The target was an N-acetyltransferase domain-containing protein, possibly a single domain of a longer chain.

Target sequence: MEYMIDDRELNASIFIDFVNKVWQGNYDLDKTQIALSKTINLTAYDNDKLIGCLRILSDGYYFGTITELLVLPQYQKQGVGSKLLQLAKDNTPTMLYFGSQPTVEQFYEKNGCQKSLQSYIIKKER

Starting binder, a nanobody: QVQLQESGGGLVQAGGSLRLSCAASGNTEIVYAMGWYRQAPGKEREFVAAIRRSGRTKYADSVKGRFTISRDNAKNTVYLQMNSLKPEDTAVYYCASNGDDYWGQGTQVTVSS

Predicted starting complex, target first:
């Protein structure tokens, strides 16, 4: 496994192809490129195959979050998510505050993340 | 929807050289790595070499120093220069992209003793 911090080879075409293998959807190319430029993009490769990605959105001082942590289904439960999360912890410029789906809360807790305050959502269609 | 087409296989005497080519077509903007695998009769497919768009290369230990992978980004084509060939290099050579996402049909390389 090879891991990269701030992967400069990750562009919108590559990312959309990757995310469609995890969450099939219709993703805008130009808007994806802009979104990737605003995050620190950590990546995992298995023999030159992109298999995982973690994206940090941070203002560098007050606040940061993990916008997504994605691992290809066939690579899950092999420590890839844990390694990406550890690299995020080691390289984030700020604290990271983020939500978790109920079914994966144990994953974050096993990796040293703490439960935090209840959160709210302002919904907006993408 | 990436298609890979290999060429350049054939029969060669031990100690000889051969150059394989693989051209990518279709949605090539998603191709960030290309490489070669090989499979001898009765054996599992094994990694040979790969090159990333950046030019970074990897080689299997068994071919280091004898094989050279290179890339023409303008043509979306990779080349495998195989020197000092041995009978053990006899196999079907498959082009692959992005690890094992896309595969060519394979080209036979036969090295006679």
């Amino acid at each position: 496994m090879e891991y990269m911090i701030d992967d400069r080879e990750l562009n919108a075409s590559i990312f959309i192809d990757f995310v469609n293998k995890v969450w099939q959807g219709n993703y805008d190319l130009d808007k994806t490129q802009i979104a990737l430029s605003k995050t620190i993009n950590l990546t995992a490769y298995d023999n030159d195959k992109l298999i995982g990605c973690l994206r940090i959105l941070s203002d560098g001082y007050y606040f940061g979050t993990i916008t997504e942590l994605l691992v290809l289904p066939q690579y899950q439960k092999q420590g890839v998510g844990s390694k990406l999360l550890q690299l995020a912890k080691d390289n984030t410029p700020t604290m990271l505050y983020f939500g978790s789906q109920p079914t994966v809360e144990q994953f974050y807790e096993k990796n040293g993340c703490q439960k935090s305050l209840q959160s709210y959502i302002i919904k907006k269609e993408r | 929807q990436v298609q890979l087409q290999e060429s350049g296989g054939g029969l060669v005497q031990a100690g000889g050289s051969l150059r394989l080519s693989c051209a990518a077509s279709g949605n090539t903007e998603i191709v960030y790595a290309m490489g070669w695998y090989r499979q001898a009769p009765g054996k599992e497919r094994e990694f040979v070499a790969a090159i990333r768009r950046s030019g970074r290369t990897k080689y299997a230990d068994s071919v280091k120093g004898r094989f050279t992978i290179s890339r023409d980004n303008a043509k979306n084509t990779v080349y495998l220069q195989m020197n000092s060939l041995k009978p053990e290099d006899t196999a079907v050579y498959y082009c692959a992209s992005n690890g094992d996402d896309y595969w060519g049909q394979g080209t036979q390389v036969t090295v006679s003793s």

The site spanned a helix (Ser13, Ile14, Asp17, Lys21), strand residues (Glu2, Tyr45, Lys49, Leu50) and loops (Glu9, Asn47, Asp48). The nanobody met it with its binding loops, CDR1, CDR2 and CDR3. Numbering is sequential along each chain, not an antibody scheme. All structures and binding effects here were computed, not measured.

## Variant 1: Y32F

The binder's Tyr32, in CDR1, lay against the target's Ile14, Tyr45 and Leu50 and hydrogen-bonded to the Leu50 backbone. Following Y32F, predicted binding was reduced. The complex could not be modelled reliably. Phenylalanine keeps the ring but lacks the hydroxyl, suggesting that the hydrogen bond mattered.

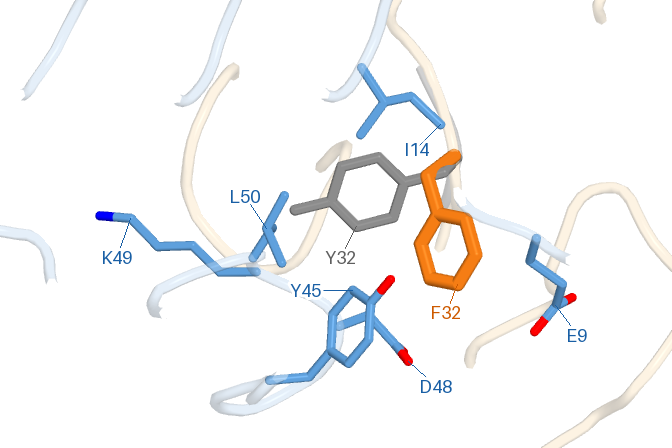
Y32F near target Ile14, Tyr45 and Leu50, with the old side chain gray, the new one orange and target residues blue. Only one of the repeated predictions is pictured each time, with dashes for its possible hydrogen bonds; a bond that most other predictions lack is treated as absent in the text.

## Variant 2: Y32M

Y32M put a flexible, nonpolar chain in the same spot. This variant was predicted to be less able to bind. Its placement was uncertain, perhaps because methionine offers neither a flat ring nor a hydroxyl.

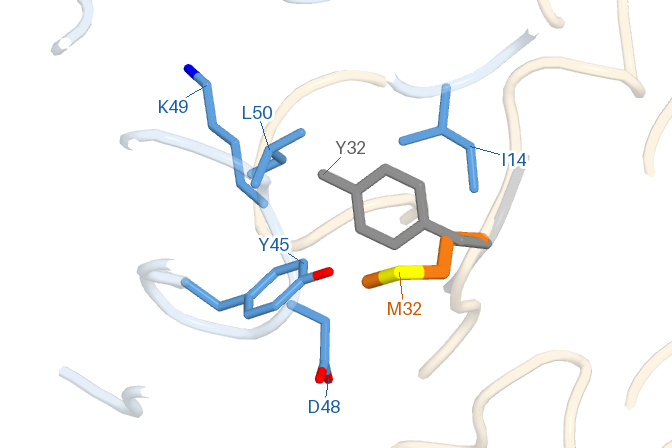
Y32M with target Ile14, Tyr45 and Leu50.

## Variant 3: S54T

S54T added a methyl group to a CDR2 serine that hydrogen-bonded to the target's Glu9. Judged against the working design, the modelled hold was neither firmer nor looser. Threonine kept the bond and also rested against Glu9, without evident gain, so serine stayed.

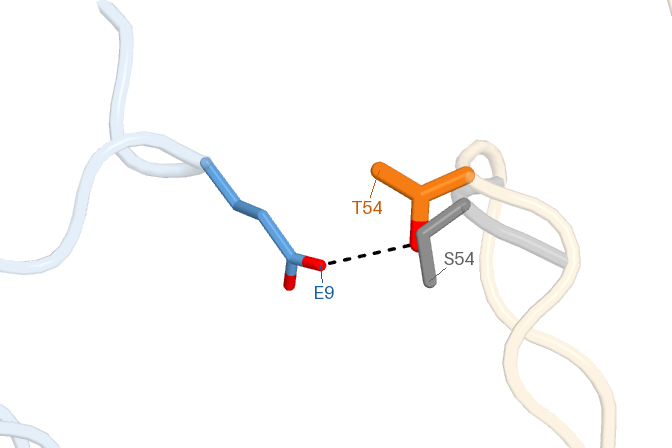
S54T beside target Glu9.

## Variant 4: N98Q

N98Q lengthened a CDR3 asparagine that only grazed the target's Asp48 and Lys49. The mutant was expected to bind less avidly. No dependable arrangement emerged, and such faint original contacts do not explain why.

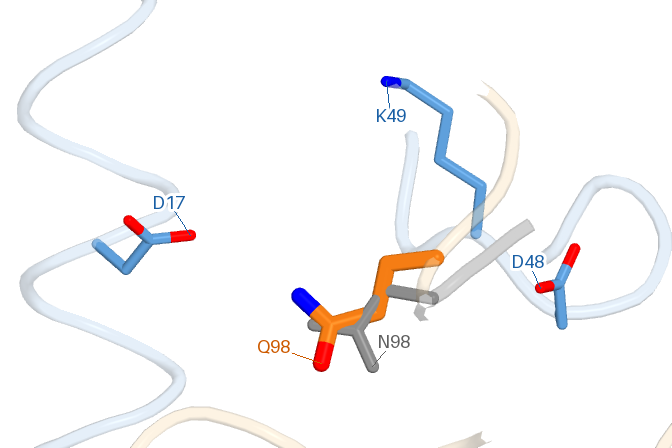
N98Q near target Asp48 and Lys49.

## Variant 5: A33N

A33N enlarged a CDR1 alanine that sat against the target's Asp48. The change appeared detrimental to predicted binding. The binder found no convincing position, possibly for lack of room for an amide.

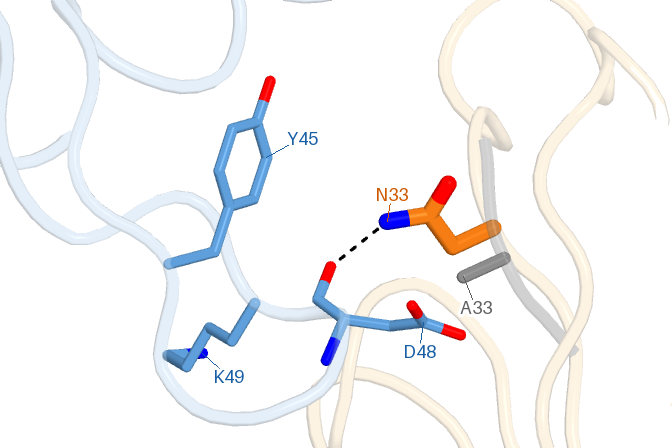
A33N with target Tyr45, Asp48 and Lys49.

## Variant 6: R52H

The binder's Arg52, in CDR2, formed a salt bridge with the target's Glu9 and leaned on Tyr45. Following R52H, computed binding fell. The docking became uncertain. Histidine, shorter and mostly neutral, probably could not replace arginine among these acidic neighbours.

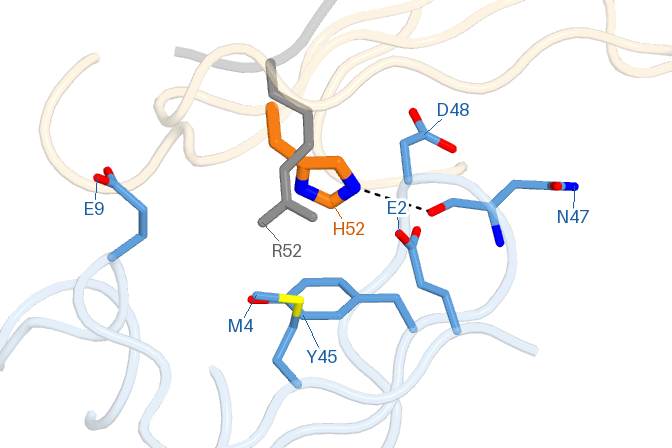
R52H with target Glu2, Glu9, Tyr45 and Asp48.

## Variant 7: Y32N

Y32N replaced the tyrosine lying on the target's Ile14, Tyr45 and Leu50 with a small amide. This was predicted to leave the binder less able to bind, and no trustworthy complex resulted. Asparagine can donate hydrogen bonds, but likely fell short of the Leu50 backbone.

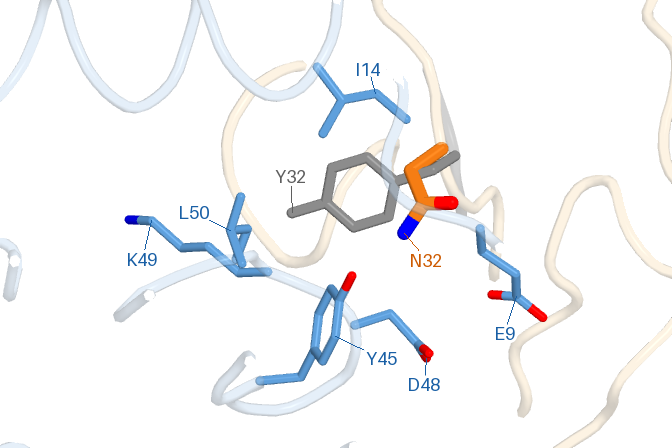
Y32N with target Ile14, Tyr45 and Leu50.

## Variant 8: Y32S

Y32S kept a hydroxyl at that position but removed the ring. Compared with the working design, its predicted grip was looser. The binding geometry was unresolved, suggesting that the hydroxyl needed the ring to position it and cover the nonpolar patch.

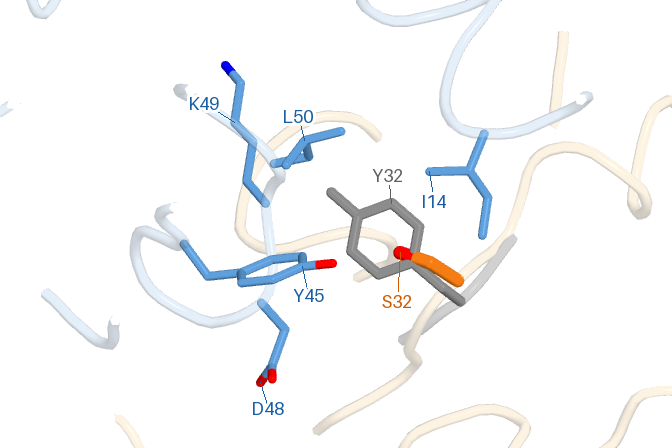
Y32S with target Ile14, Tyr45 and Leu50.

## Variant 9: D101R

D101R reversed the charge of a CDR3 aspartate that paired with the target's Lys21 and Lys49 but lay near the like-charged Asp17. The mutant was expected to bind less tightly. It could not be placed with confidence, plausibly because the lysines repelled arginine.

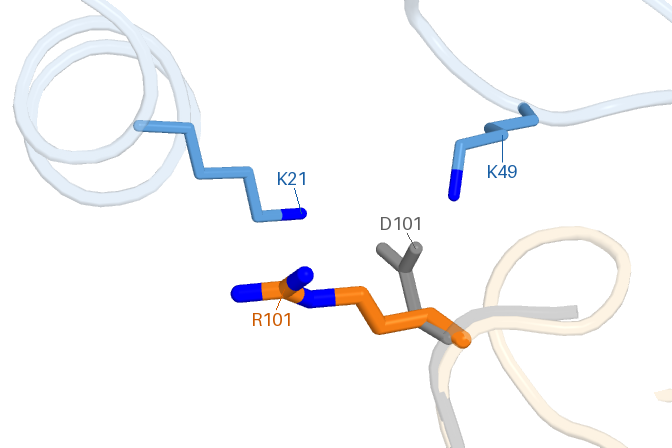
D101R laid onto the earlier design's pose, with target Lys21 and Lys49.

## Variant 10: I30R

I30R put a long, charged chain in place of a CDR1 isoleucine resting on the target's Ser13 and Asp17. In the predictions, it appeared harmful to binding. No reliable complex formed despite the nearby acid; arginine may have been too large to sit against the helix.

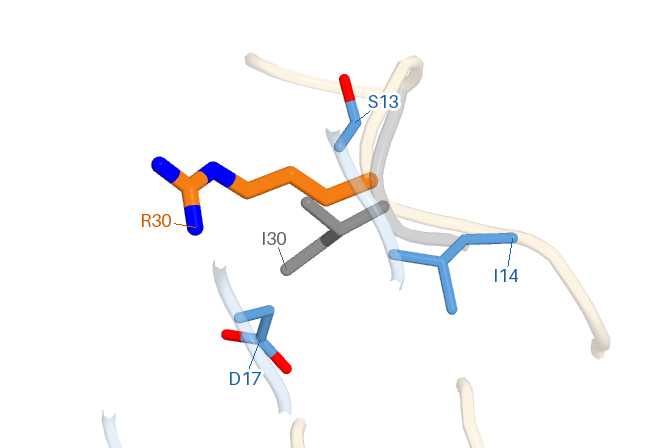
I30R with target Ser13, Ile14 and Asp17.

## Variant 11: K58R

The binder's Lys58, in CDR2, made a salt bridge with the target's Glu2. Following K58R, predicted binding was enhanced. Arginine instead paired with Asp48 and lay against Asn47, a loop that its broad, flat charged group may have suited better. The binder's Ser54 gained a backbone hydrogen bond with Glu9, while Ala33 lost contact with Asp48. This became the working design.

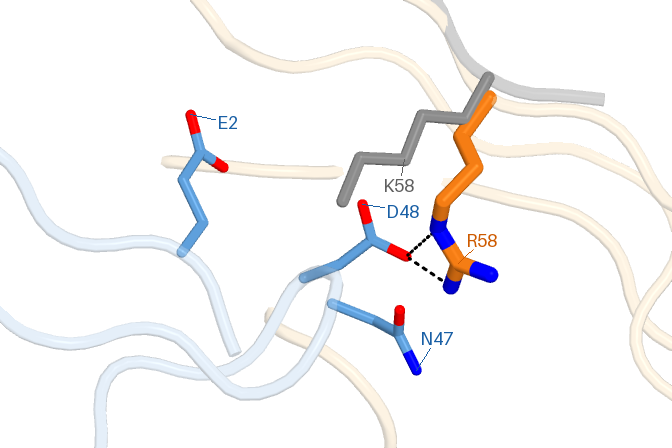
K58R with target Glu2, Asn47 and Asp48.

## Variant 12: E29D

E29D shortened a CDR1 glutamate that hydrogen-bonded to the target's Ser13. The variant was predicted to be about as able to bind. Aspartate merely brushed Ser13 and Ile14, while the binder's Ser54 settled against Glu9. The lost bond seemed dispensable, and the change was not kept.

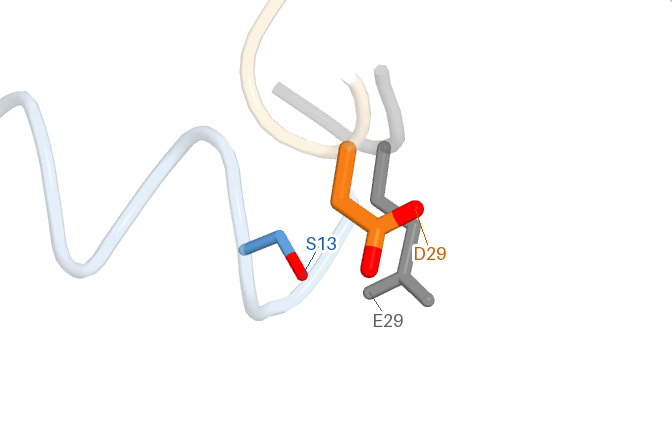
E29D beside target Ser13.

## Variant 13: R56K

R56K exchanged positive side chains in CDR2, where arginine paired with the target's Glu2. Against the working design, the computed hold was essentially unchanged. Lysine preserved the salt bridge, so charge probably mattered more than shape. Arginine stayed.

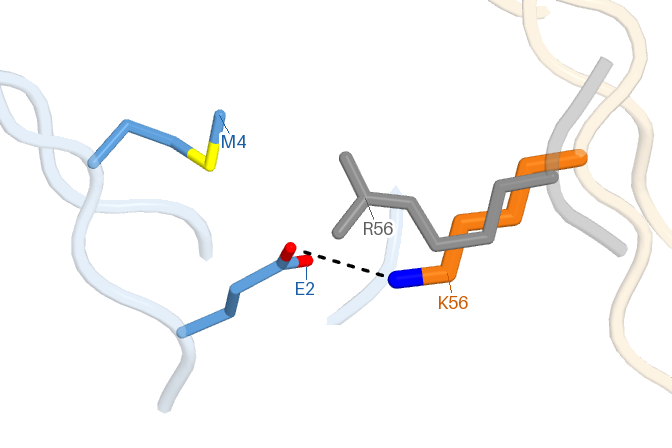
R56K with target Glu2 and Met4.

## Variant 14: G99Y

The binder's Gly99, in CDR3, made a backbone-to-backbone hydrogen bond with the target's Asp48. The G99Y mutant was expected to bind far less avidly. No credible docking remained. Glycine allows close approach and unusual backbone angles, and tyrosine may have prevented either.

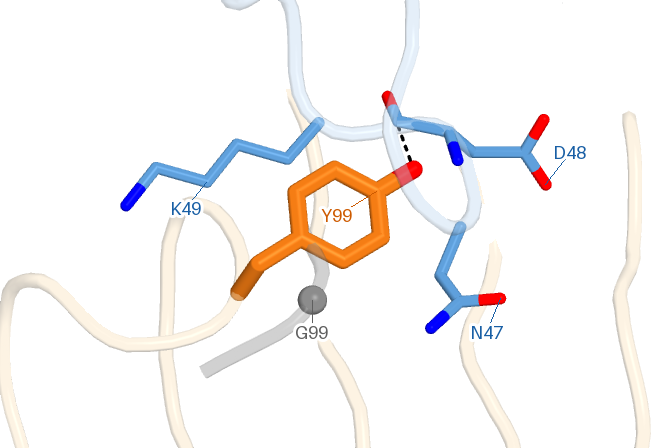
G99Y with target Asn47, Asp48 and Lys49.

## Variant 15: Y32W

Y32W enlarged the ring of Tyr32, which now touched the target's Lys49 as well as Ile14, Tyr45 and Leu50, still bonding to the Leu50 backbone. It appeared severely detrimental to predicted binding, leaving the complex ill-defined. Like the other replacements, tryptophan presumably could not match tyrosine's combined fit and hydroxyl, and its bulk may have added crowding.

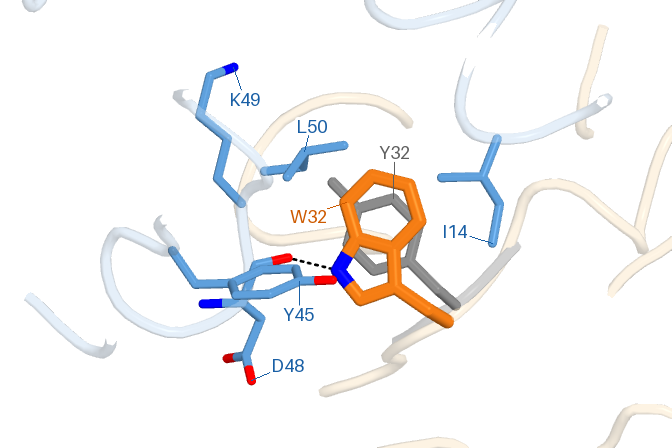
Y32W with target Ile14, Tyr45, Lys49 and Leu50.

## Variant 16: I30A

I30A trimmed the isoleucine on the target's Ser13 and Asp17 to a methyl group. Following this change, modelled binding improved. Alanine kept those contacts, although the binder's Arg52 left Tyr45 and Ser54 lost its backbone bond with Glu9. The contacts alone do not explain the gain, but together with I30R it suggested limited room beside the helix. I30A joined K58R in the working design.

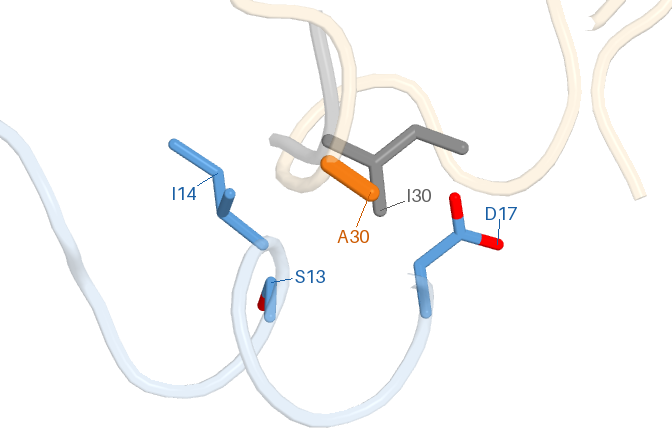
I30A with target Ser13, Ile14 and Asp17.

## Variant 17: D100E

D100E lengthened a CDR3 aspartate salt-bridged to the target's Lys49. The variant was predicted to be less able to bind. Glutamate made no lasting target contact, though the binder's Arg52 returned to Tyr45. The extra length probably carried the charge out of position, and aspartate stayed.

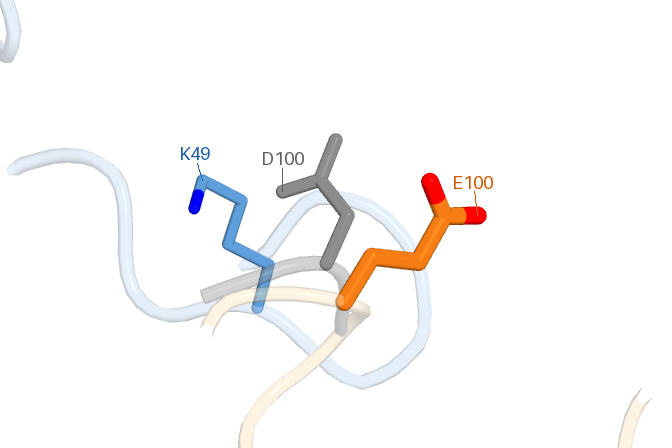
D100E near target Lys49.

## Variant 18: D101Y

D101Y put a neutral ring in place of the aspartate that paired with the target's Lys21 and Lys49 near Asp17. Judged against the working design, the predicted hold was firmer. Tyrosine lay along both lysines and hydrogen-bonded to the Leu50 backbone. The binder's Asp100 now pressed against Lys49 and Tyr102 against Asp17, while Tyr32 lost its Lys49 contact. This packing, with relief from Asp17 repulsion, probably outweighed the lost salt bridges, and unlike arginine, tyrosine brought no positive charge to the lysines. The change was kept.

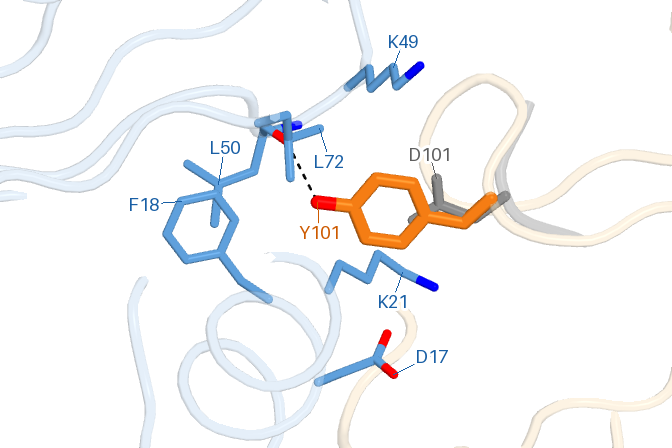
D101Y with target Asp17, Lys21, Lys49 and Leu50.

## The final design

The best design combined K58R, I30A and D101Y. It was predicted to bind far better than the starting nanobody, with a confidently modelled interface.

Final sequence: QVQLQESGGGLVQAGGSLRLSCAASGNTEAVYAMGWYRQAPGKEREFVAAIRRSGRTRYADSVKGRFTISRDNAKNTVYLQMNSLKPEDTAVYYCASNGDYYWGQGTQVTVSS

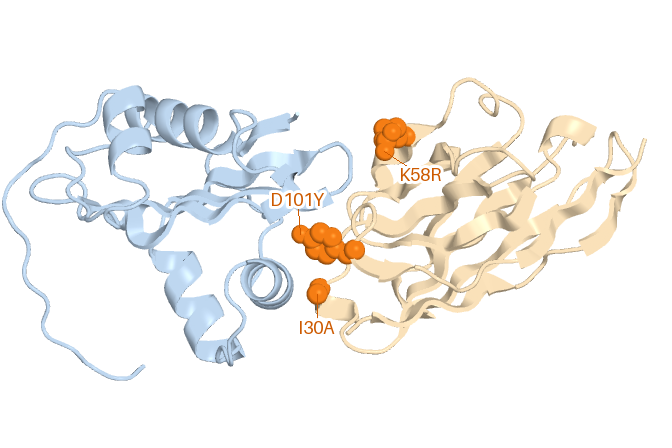
The whole final complex, with the target pale blue, the binder pale orange and side chains differing from the start as orange spheres.

## What this target wants

The predictions favored tyrosines at binder positions 32 and 101, each hydrogen-bonding to the target's Leu50 backbone. The first covered Ile14, Tyr45 and Leu50 and tolerated none of the replacements tried; the second lay along Lys21 and Lys49. Nearby, they favored glycine at 99 for backbone contact with Asp48, and aspartate rather than glutamate at 100 for Lys49.

The target's acidic residues called for positive charge in CDR2. Arginine was preferred at 52, where it finally paired with Glu2 and Asp48 and bonded to the Asn47 backbone, and at 58, facing Asp48. Either arginine or lysine served at 56, facing Glu2. Binder positions 29 and 54 accepted conservative changes.

Against the target's helix, the predictions favored a small alanine at binder position 30. They argued against arginine at 30 or 101, and against the larger side chains tried at 33, 98 and especially 99.